# Designing a minibinder against 3-hydroxyacyl-ACP dehydratase

The target was a bacterial 3-hydroxyacyl-ACP dehydratase, an enzyme of fatty acid synthesis, or possibly one domain of it. Its site comprised an exposed strand edge, neighboring helices and loops, and both chain ends. All structures and binding effects here came from computational prediction, not laboratory measurement.

Target sequence: MSLVNKQITDLVKNNLEYHDKTLCTKIKFDKSFVGFSGHFPDNPVLPGVIMIKVMTVMYELFKEKKYRLAQIKQAKFIEPILNDAIVNFFITINSENDNIILQGKILKSEKIVSKISLVLQEKLL

Starting binder, 86 residues: MKKVKLEVDIRAYVDEDGSRNLKADIRPVRPVPADEELPSEAVDAFAERFGMANGGGRRGPVKEKAEEFAREFIQDAVEEARRHAR

Structure prediction before any mutation:
């Protein structure tokens, strides 16, 4: 398990909530977060892949199951996320047979900075 | 170990409002026991397009994170395909 994935899991756990058909978490990506490592010394920018990984971890923790990412239907990155930003993730969940469809809105200070739609499938043993 | 074949469709583009976009679909196509190699080109293509979508270009930590993610994404698809192969 990579250090990035471990830190993401720990960050997600702290504020993971489910209510009104929406899965939510709130994360502060301070400069100690390993995802910023070496990513522009004077201007840390969160890589977009981190937001996708956060969404998958949110659902895996919520369901207590492992999932594979089957498809990125669309990941739109509207505004960069800098260190020390407080970021809110809101995911709506739909199921179609074996497919779990996550539609996420990622906000900083009430402004949408990314919209991401994913298809997950349960990993079977 | 059985080899598998993947179908890869990865697109990165900038839309009219300047936002960077990524779409990706990596599917097992045929669980074939033939000597077909895991397509490393798919990993490289994914990582390159992810780097473009994240604005970090082709070098440095952004590329490394994109490559790590691409490898995980593809490896999960390979494992699923192998479960269905004989």
């Amino acid at each position: 398990m990579s250090l990035v994935n471990k830190q993401i899991t720990d960050l997600v756990k702290n504020n993971l909530e489910y209510h009104d058909k929406t899965l939510c978490t709130k994360i502060k990506f301070d400069k100690s977060f390993v995802g910023f490592s070496g990513h522009f010394p004077d201007n840390p920018v969160l890589p977009g892949v981190i937001m996708i990984k956060v969404m998958t971890v949110m659902y895996e923790l919520f369901k207590e199951k492992k999932y594979r990412l089957a498809q990125i239907k669309q990941a739109k990155f509207i505004e960069p996320i800098l260190n020390d930003a407080i970021v809110n993730f809101f995911i709506t969940i739909n199921s179609e047979n074996d497919n779990i469809i996550l539609q996420g809105k990622i906000l900083k200070s009430e402004k949408i900075v990314s919209k991401i739609s994913l298809v997950l499938q349960e990993k079977l043993l | 170990m059985k080899k598998v074949k993947l179908e890869v469709d990865i697109r990165a583009y900038v839309d009219e409002d300047g936002s960077r976009n990524l779409k990706a679909d990596i599917r097992p196509v045929r669980p074939v026991p033939a000597d077909e190699e895991l397509p490393s080109e798919a990993v490289d293509a994914f990582a390159e397009r992810f780097g473009m979508a994240n604005g970090g270009g082709r070098r440095g930590p952004v590329k490394e994170k994109a490559e790590e993610f691409a490898r995980e994404f593809i490896q999960d698809a390979v494992e699923e395909a192998r479960r269905h192969a004989r």

The binder's strand 2 paired with target I72, A75 and F77, while its two helices covered the surface around target V49, I52 and L69. At each step, a script edited the baseline, the best design so far. Edits always refer to binder residues.

## The strand edge and the helical face

Step 1 combined D17→A in a loop with I26→K in strand 2, and the variant showed poorer predicted binding. D17 had formed a salt bridge with target K76, and I26 had grazed target R68 and A70. The variant could not be placed confidently and was dropped. Removing an acid beside lysine and adding a base near arginine may both have been unfavorable.

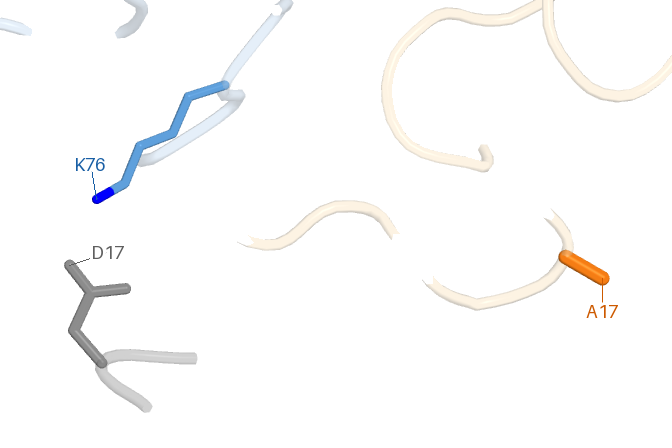
D17→A near target K76, overlaid on the earlier pose, with the old side chain gray, the new one orange and target residues blue. Each close-up shows one of several predicted models, with close polar atoms joined by dashes; the text goes by what most predictions agree on, which may be fewer bonds.

Step 2 made P61→W and A77→P in helix 2, which our model estimated diminished binding. P61 had rested on target G38, and A77 had lightly touched target R68. No reliable pose emerged, and the baseline stayed. Tryptophan may have crowded the target loop, or the new proline may have disrupted the helix.

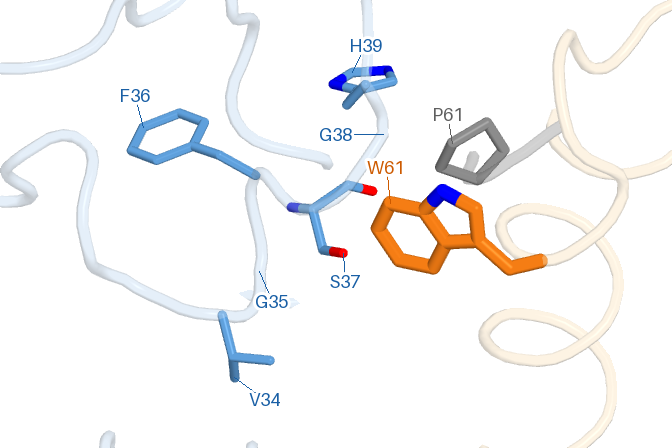
P61→W overlaid on the earlier pose, beside target V34 through H39.

In step 3, predicted binding after F50→D in helix 1 and K65→L in helix 2 was better than the baseline's. L65 kept lysine's contact with target G35 and added V4, plausibly suiting this nonpolar surface. F50 had packed against target V49, I52 and I72, whereas D50 only brushed V49. Binder F46 now reached V49, perhaps compensating, and binder V62 met target P47, though binder N54 stopped packing on target G48. Both edits were carried forward.

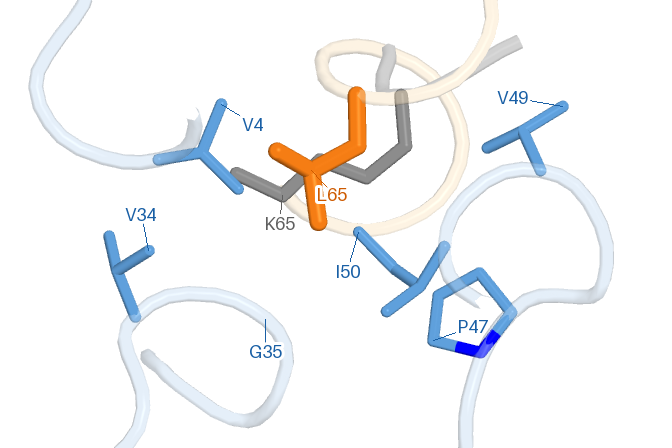
K65→L among target V4, V34, G35, P47, V49 and I50.

Step 4 brought A24→D in strand 2, A53→W in helix 1 and E72→T in helix 2, which appeared highly detrimental to predicted binding. A24 had paired with and packed against target I72, and A53 had touched target F77. E72 had hydrogen-bonded to target N5 and formed a salt bridge with K53. The rejected variant had no dependable pose. A buried charge, excess bulk or the missing salt bridge could each have contributed.

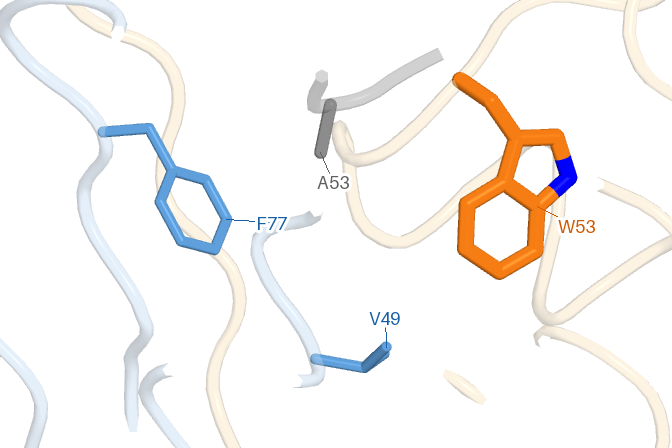
A53→W overlaid on the earlier pose, near target V49 and F77.

Step 5 introduced Y13→F in strand 1 with F73→W and E80→N in helix 2, giving a greatly improved predicted affinity. F73 had packed on target L69, A70 and I72. W73 packed on L69, Q71 and I72 and hydrogen-bonded to the L69 backbone, which phenylalanine, lacking a ring NH, cannot do. That was a plausible but unisolated source of the gain. Position 13 still skimmed target Q74, and position 80 still met R68. Binder L65 left target G35 and gained P47, V49 and I50, while binder E68 lost its hydrogen bond to target S2. This became the baseline.

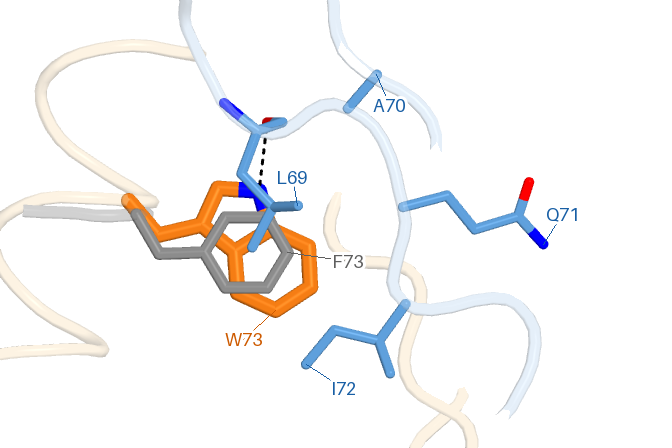
F73→W beside target L69, A70, Q71 and I72.

## The patch around target G48 and V49

Step 6 combined N54→F in helix 1, R59→N in a loop and F69→D in helix 2, and the variant showed much poorer predicted binding. N54 had hydrogen-bonded to the target G48 backbone, R59 had grazed H39, and F69 had covered V49, I52 and L69. With no credible pose, the variant was dropped. Placing a charge on that hydrophobic patch was a likely cost, as was removing the hydrogen-bonding amide.

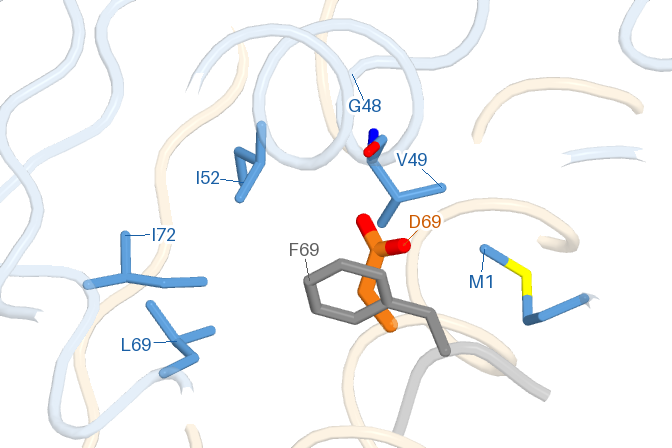
F69→D overlaid on the earlier pose, among target M1, G48, V49, I52, L69 and I72.

Step 7 made R20→Q in strand 2 and L65→F in helix 2, which our model estimated sharply diminished binding. Q20 retained the backbone pairing with target F77. F65 touched target V4 and V49 but gave up leucine's contacts with P47 and I50, suggesting that the rigid ring fitted less well. Neither edit was kept.

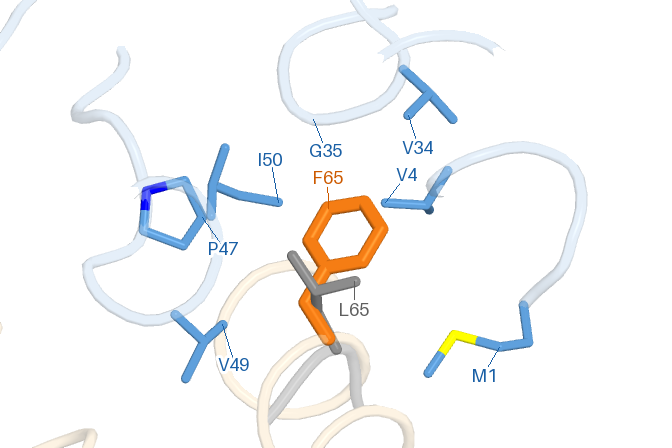
L65→F among target M1, V4, V34, G35, P47, V49 and I50.

In step 8, predicted binding after A53→V in helix 1 and E68→D in helix 2 surpassed the baseline's. Position 53 packed on target F77 and position 68 on target M1, both before and after, so the contacts did not explain the gain. Valine may have offered the aromatic ring a little more nonpolar surface. Both edits joined the baseline.

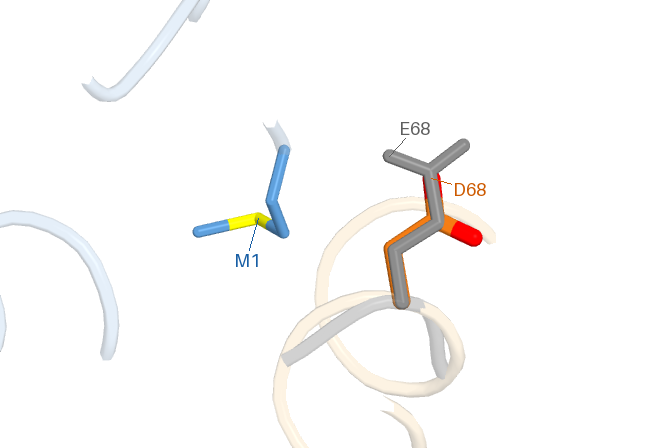
E68→D next to target M1.

Step 9 paired N21→T in strand 2 with N54→T in helix 1, which appeared very harmful to predicted binding. N21 had hydrogen-bonded to target Q74 and packed on K76, but T21 merely packed on Q74. T54 traded the hydrogen bond to target G48 for packing on P47 and F77. Binder D50 gained hydrogen bonds to the G48 and V49 backbone and binder V62 reached P47, yet binder L65 lost P47, V49 and I50. The new contacts apparently did not compensate, and the baseline stood.

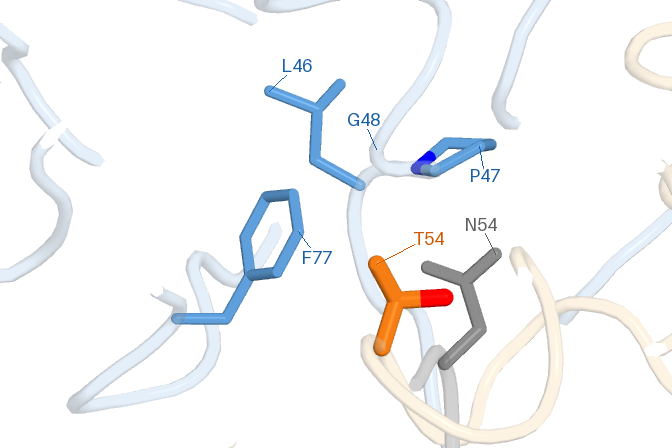
N54→T near target L46, P47, G48 and F77.

Step 10 introduced N21→T with A66→I in helix 2, giving a severely compromised predicted affinity. T21 again lacked the hydrogen bond to target Q74. A66 had made no steady target contact, and I66 only brushed target V49. Meanwhile, binder N54 lost its hydrogen bond to G48, binder L65 left V49, and binder E72 released N5. The larger side chain may have disturbed its neighbors, and the pair was discarded.

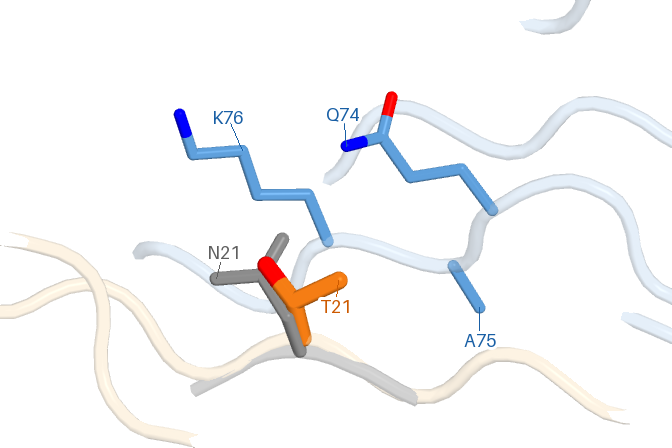
N21→T beside target Q74, A75 and K76.

Step 11 combined A24→V in strand 2 with V62→Q and A66→I in helix 2, and the variant showed far weaker predicted binding. V24 kept alanine's contacts with target I72, and I66 packed on V49. Q62 exchanged packing on target F40 for packing on P47 and hydrogen bonds to the G35 and V45 backbone. However, binder F46 lost I72, binder N54 lost its G48 hydrogen bond, and binder L65 lost P47. Added bulk seemed to displace established contacts, and nothing was retained.

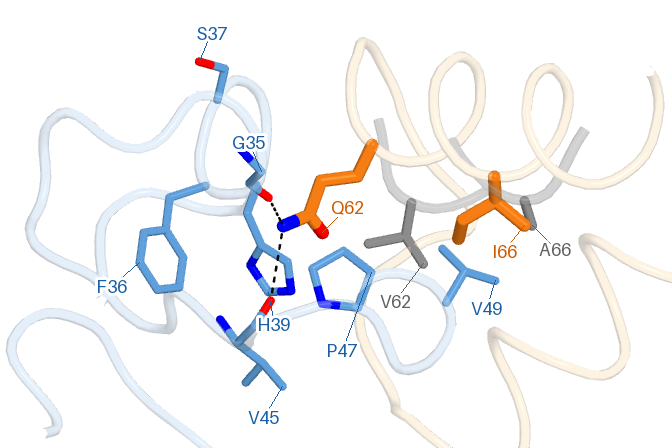
V62→Q and A66→I near target G35, F36, S37, H39, V45, P47 and V49.

## The target's tail, loops and strand edge

Step 12 made A66→I and R83→A in helix 2, which our model estimated greatly reduced binding. R83 had hydrogen-bonded to the target L124 backbone and packed on L125, while the short A83 scarcely reached L124. I66 grazed target V49, and again the hydrogen bond from binder N54 to G48 disappeared. Binder V53 also left target F77, and binder L65 left P47. Either edit could have been costly, and both were dropped.

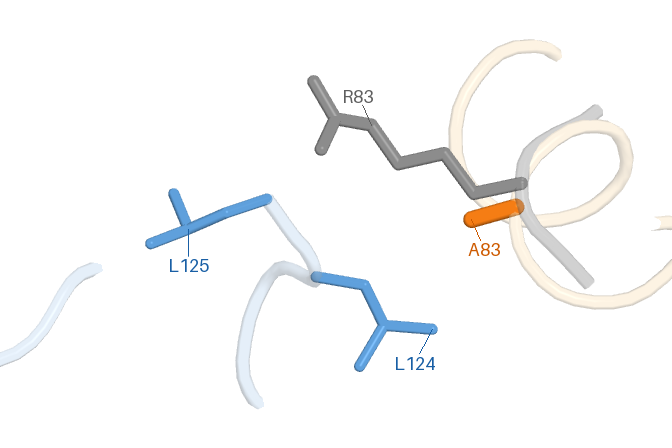
R83→A beside target L124 and L125.

In step 13, predicted binding after A24→V in strand 2 and the loop edits G56→L and R59→S fell far below the baseline's. S59 packed on target F40 as arginine had, and L56 brushed F40 where glycine had made no steady contact. Binder V62 gained target P47. V24 held target I72, but binder F46 again lost it, hinting at crowding. Replacing glycine may also have strained the loop. The baseline stayed.

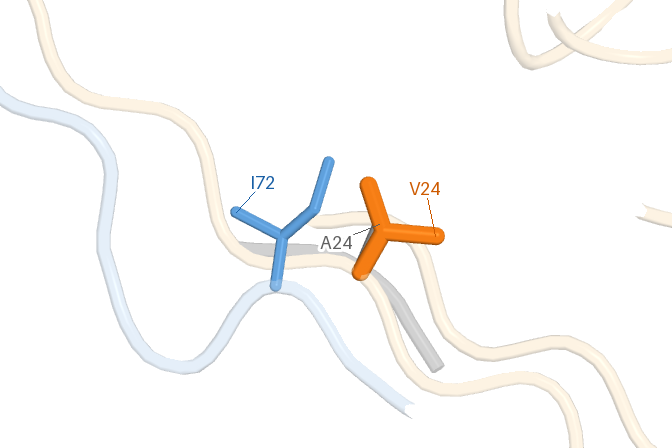
A24→V against target I72.

Step 14 paired A24→V with P61→A in helix 2, which appeared strongly detrimental to predicted binding. Position 61 moved from target H39 to S37, and binder V62 gained P47. V24 kept its contacts with target I72, while binder F46 lost that residue and binder L65 lost P47 and V49. The helical face seemed to have shifted, and the variant was rejected.

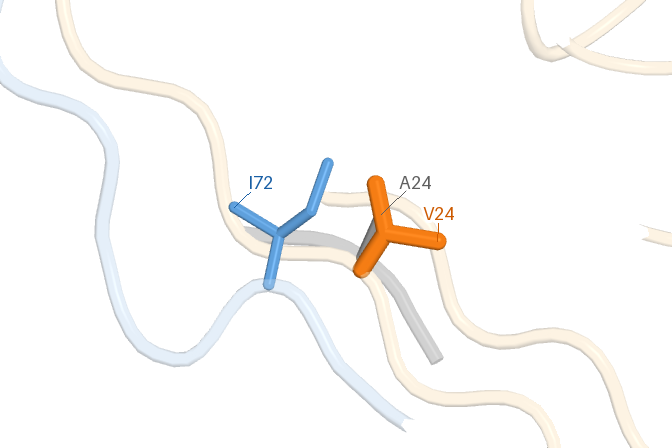
A24→V and its target neighbor I72.

Step 15 introduced D17→E in a loop and L65→V in helix 2, giving a much lower predicted affinity. E17 preserved the salt bridge to target K76. V65 retained target P47 and I50 but missed V49, perhaps because it was too short. Binder N54 and R83 lost their hydrogen bonds to target G48 and L124, and binder D68 left M1. Neither edit was adopted.

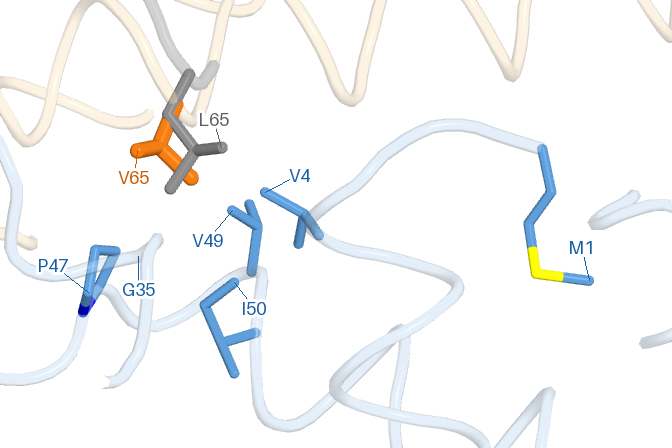
L65→V among target M1, V4, G35, P47, V49 and I50.

Step 16 combined A24→V and A66→I, and the variant showed far poorer predicted binding. A24 had fitted against target I72, while A66 had no steady partner. No trustworthy pose remained, and the baseline held. Neither edit was tested alone, but their repeated poor showing suggested little room for branched side chains at these positions.

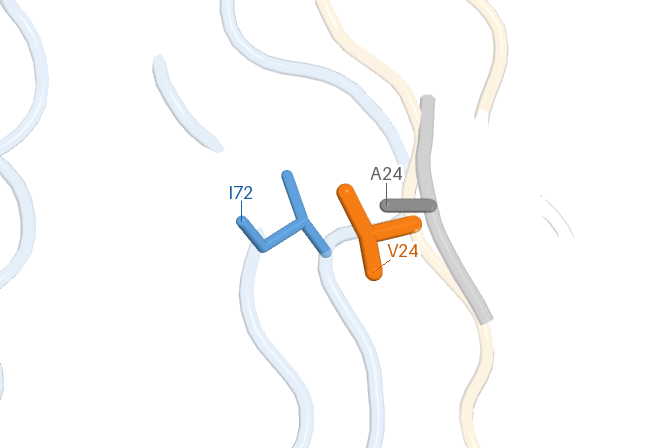
A24→V overlaid on the earlier pose, beside target I72.

Step 17 made K23→D in strand 2 with D68→F and N80→W in helix 2, which our model estimated severely diminished binding. The original residues had packed on target Q74, M1 and R68, respectively. The discarded variant's placement was uncertain, leaving the cause open. Aspartate is a poor strand former, and the large rings may have been hard to accommodate.

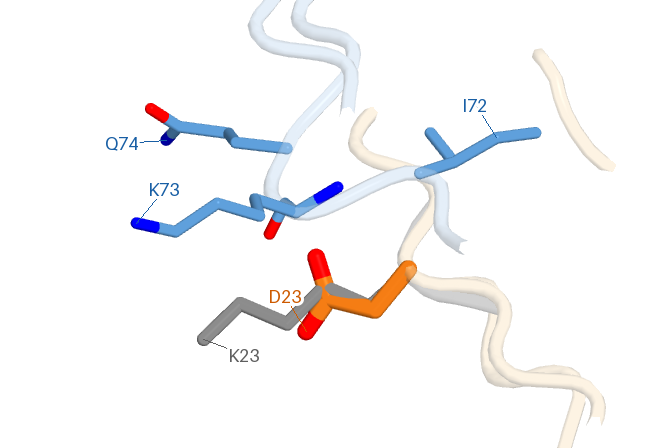
K23→D overlaid on the earlier pose, near target I72, K73 and Q74.

In step 18, predicted binding after F13→L in strand 1 and P61→S in helix 2 was far worse than the baseline's. F13 had only skimmed target Q74, and P61 had packed on target H39. No convincing pose was found, and the pair was dropped. Every replacement of P61 accompanied a predicted loss, so its rigid ring may have helped position the helix.

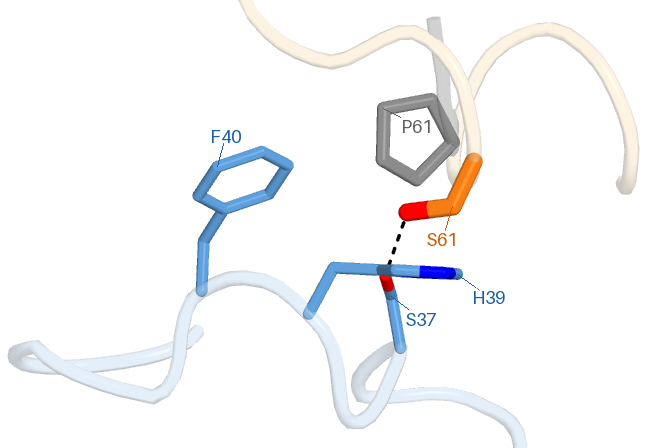
P61→S overlaid on the earlier pose, near target S37, H39 and F40.

Step 19 paired N21→T in strand 2 with E79→D in helix 2, which appeared roughly inconsequential for predicted binding. Position 79 had no steady target contact in either form. T21 again only packed on target Q74, and binder D15 lost its salt bridge to K76. This tolerance suggested that N54→T and A66→I had driven the losses in steps 9 and 10. The baseline was retained.

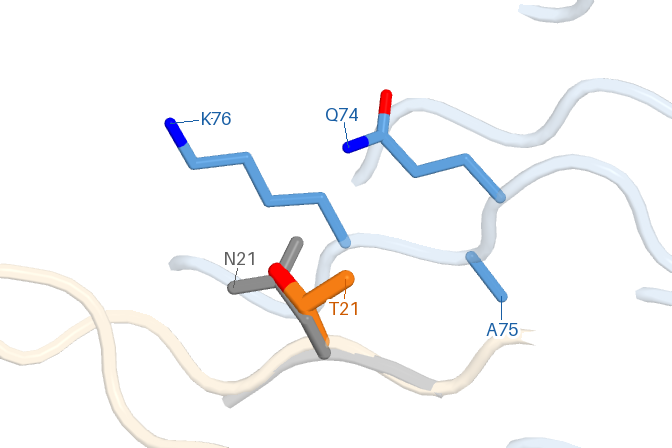
N21→T alongside target Q74, A75 and K76.

## The complete interface

The best design came from step 8 and carried Y13→F, F50→D, A53→V, K65→L, E68→D, F73→W and E80→N. Its interface was confidently modelled, and its predicted binding was far better than the starting binder's.

Final binder: MKKVKLEVDIRAFVDEDGSRNLKADIRPVRPVPADEELPSEAVDAFAERDGMVNGGGRRGPVKELAEDFAREWIQDAVENARRHAR

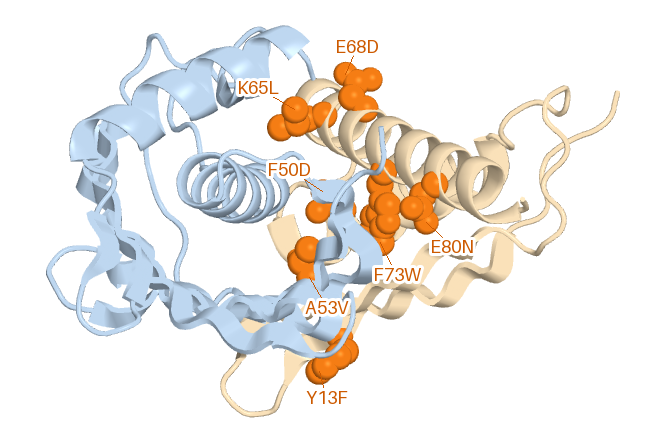
The final complex, with the target pale blue, the binder pale orange and side chains that differ from the start as orange spheres.

Although edits were never tested singly, the predictions favored a paired strand beside a closely fitted hydrophobic face. Binder R20, L22 and A24 supplied backbone hydrogen bonds to target F77, A75 and I72. Binder F46 and F69 covered the patch around target V49, and V53 met F77. The favored design had leucine at 65, spanning target P47, V49 and I50, and tryptophan at 73, combining packing with a hydrogen bond to the L69 backbone.

Around that core, the predictions favored keeping binder N54 for the target G48 backbone, P61 against H39, and R83 for the target's tail. Acidic binder residues complemented target lysines: D15 and D17 met K76, E72 met K53, and D76 met K123. Binder positions 21 and 79 appeared more forgiving.

The predictions argued against enlarging binder A24 or A66, placing a charge at 24 or 69, replacing L65 with valine or phenylalanine, and putting proline within helix 2. New contacts generally did not pay when established ones were lost in exchange.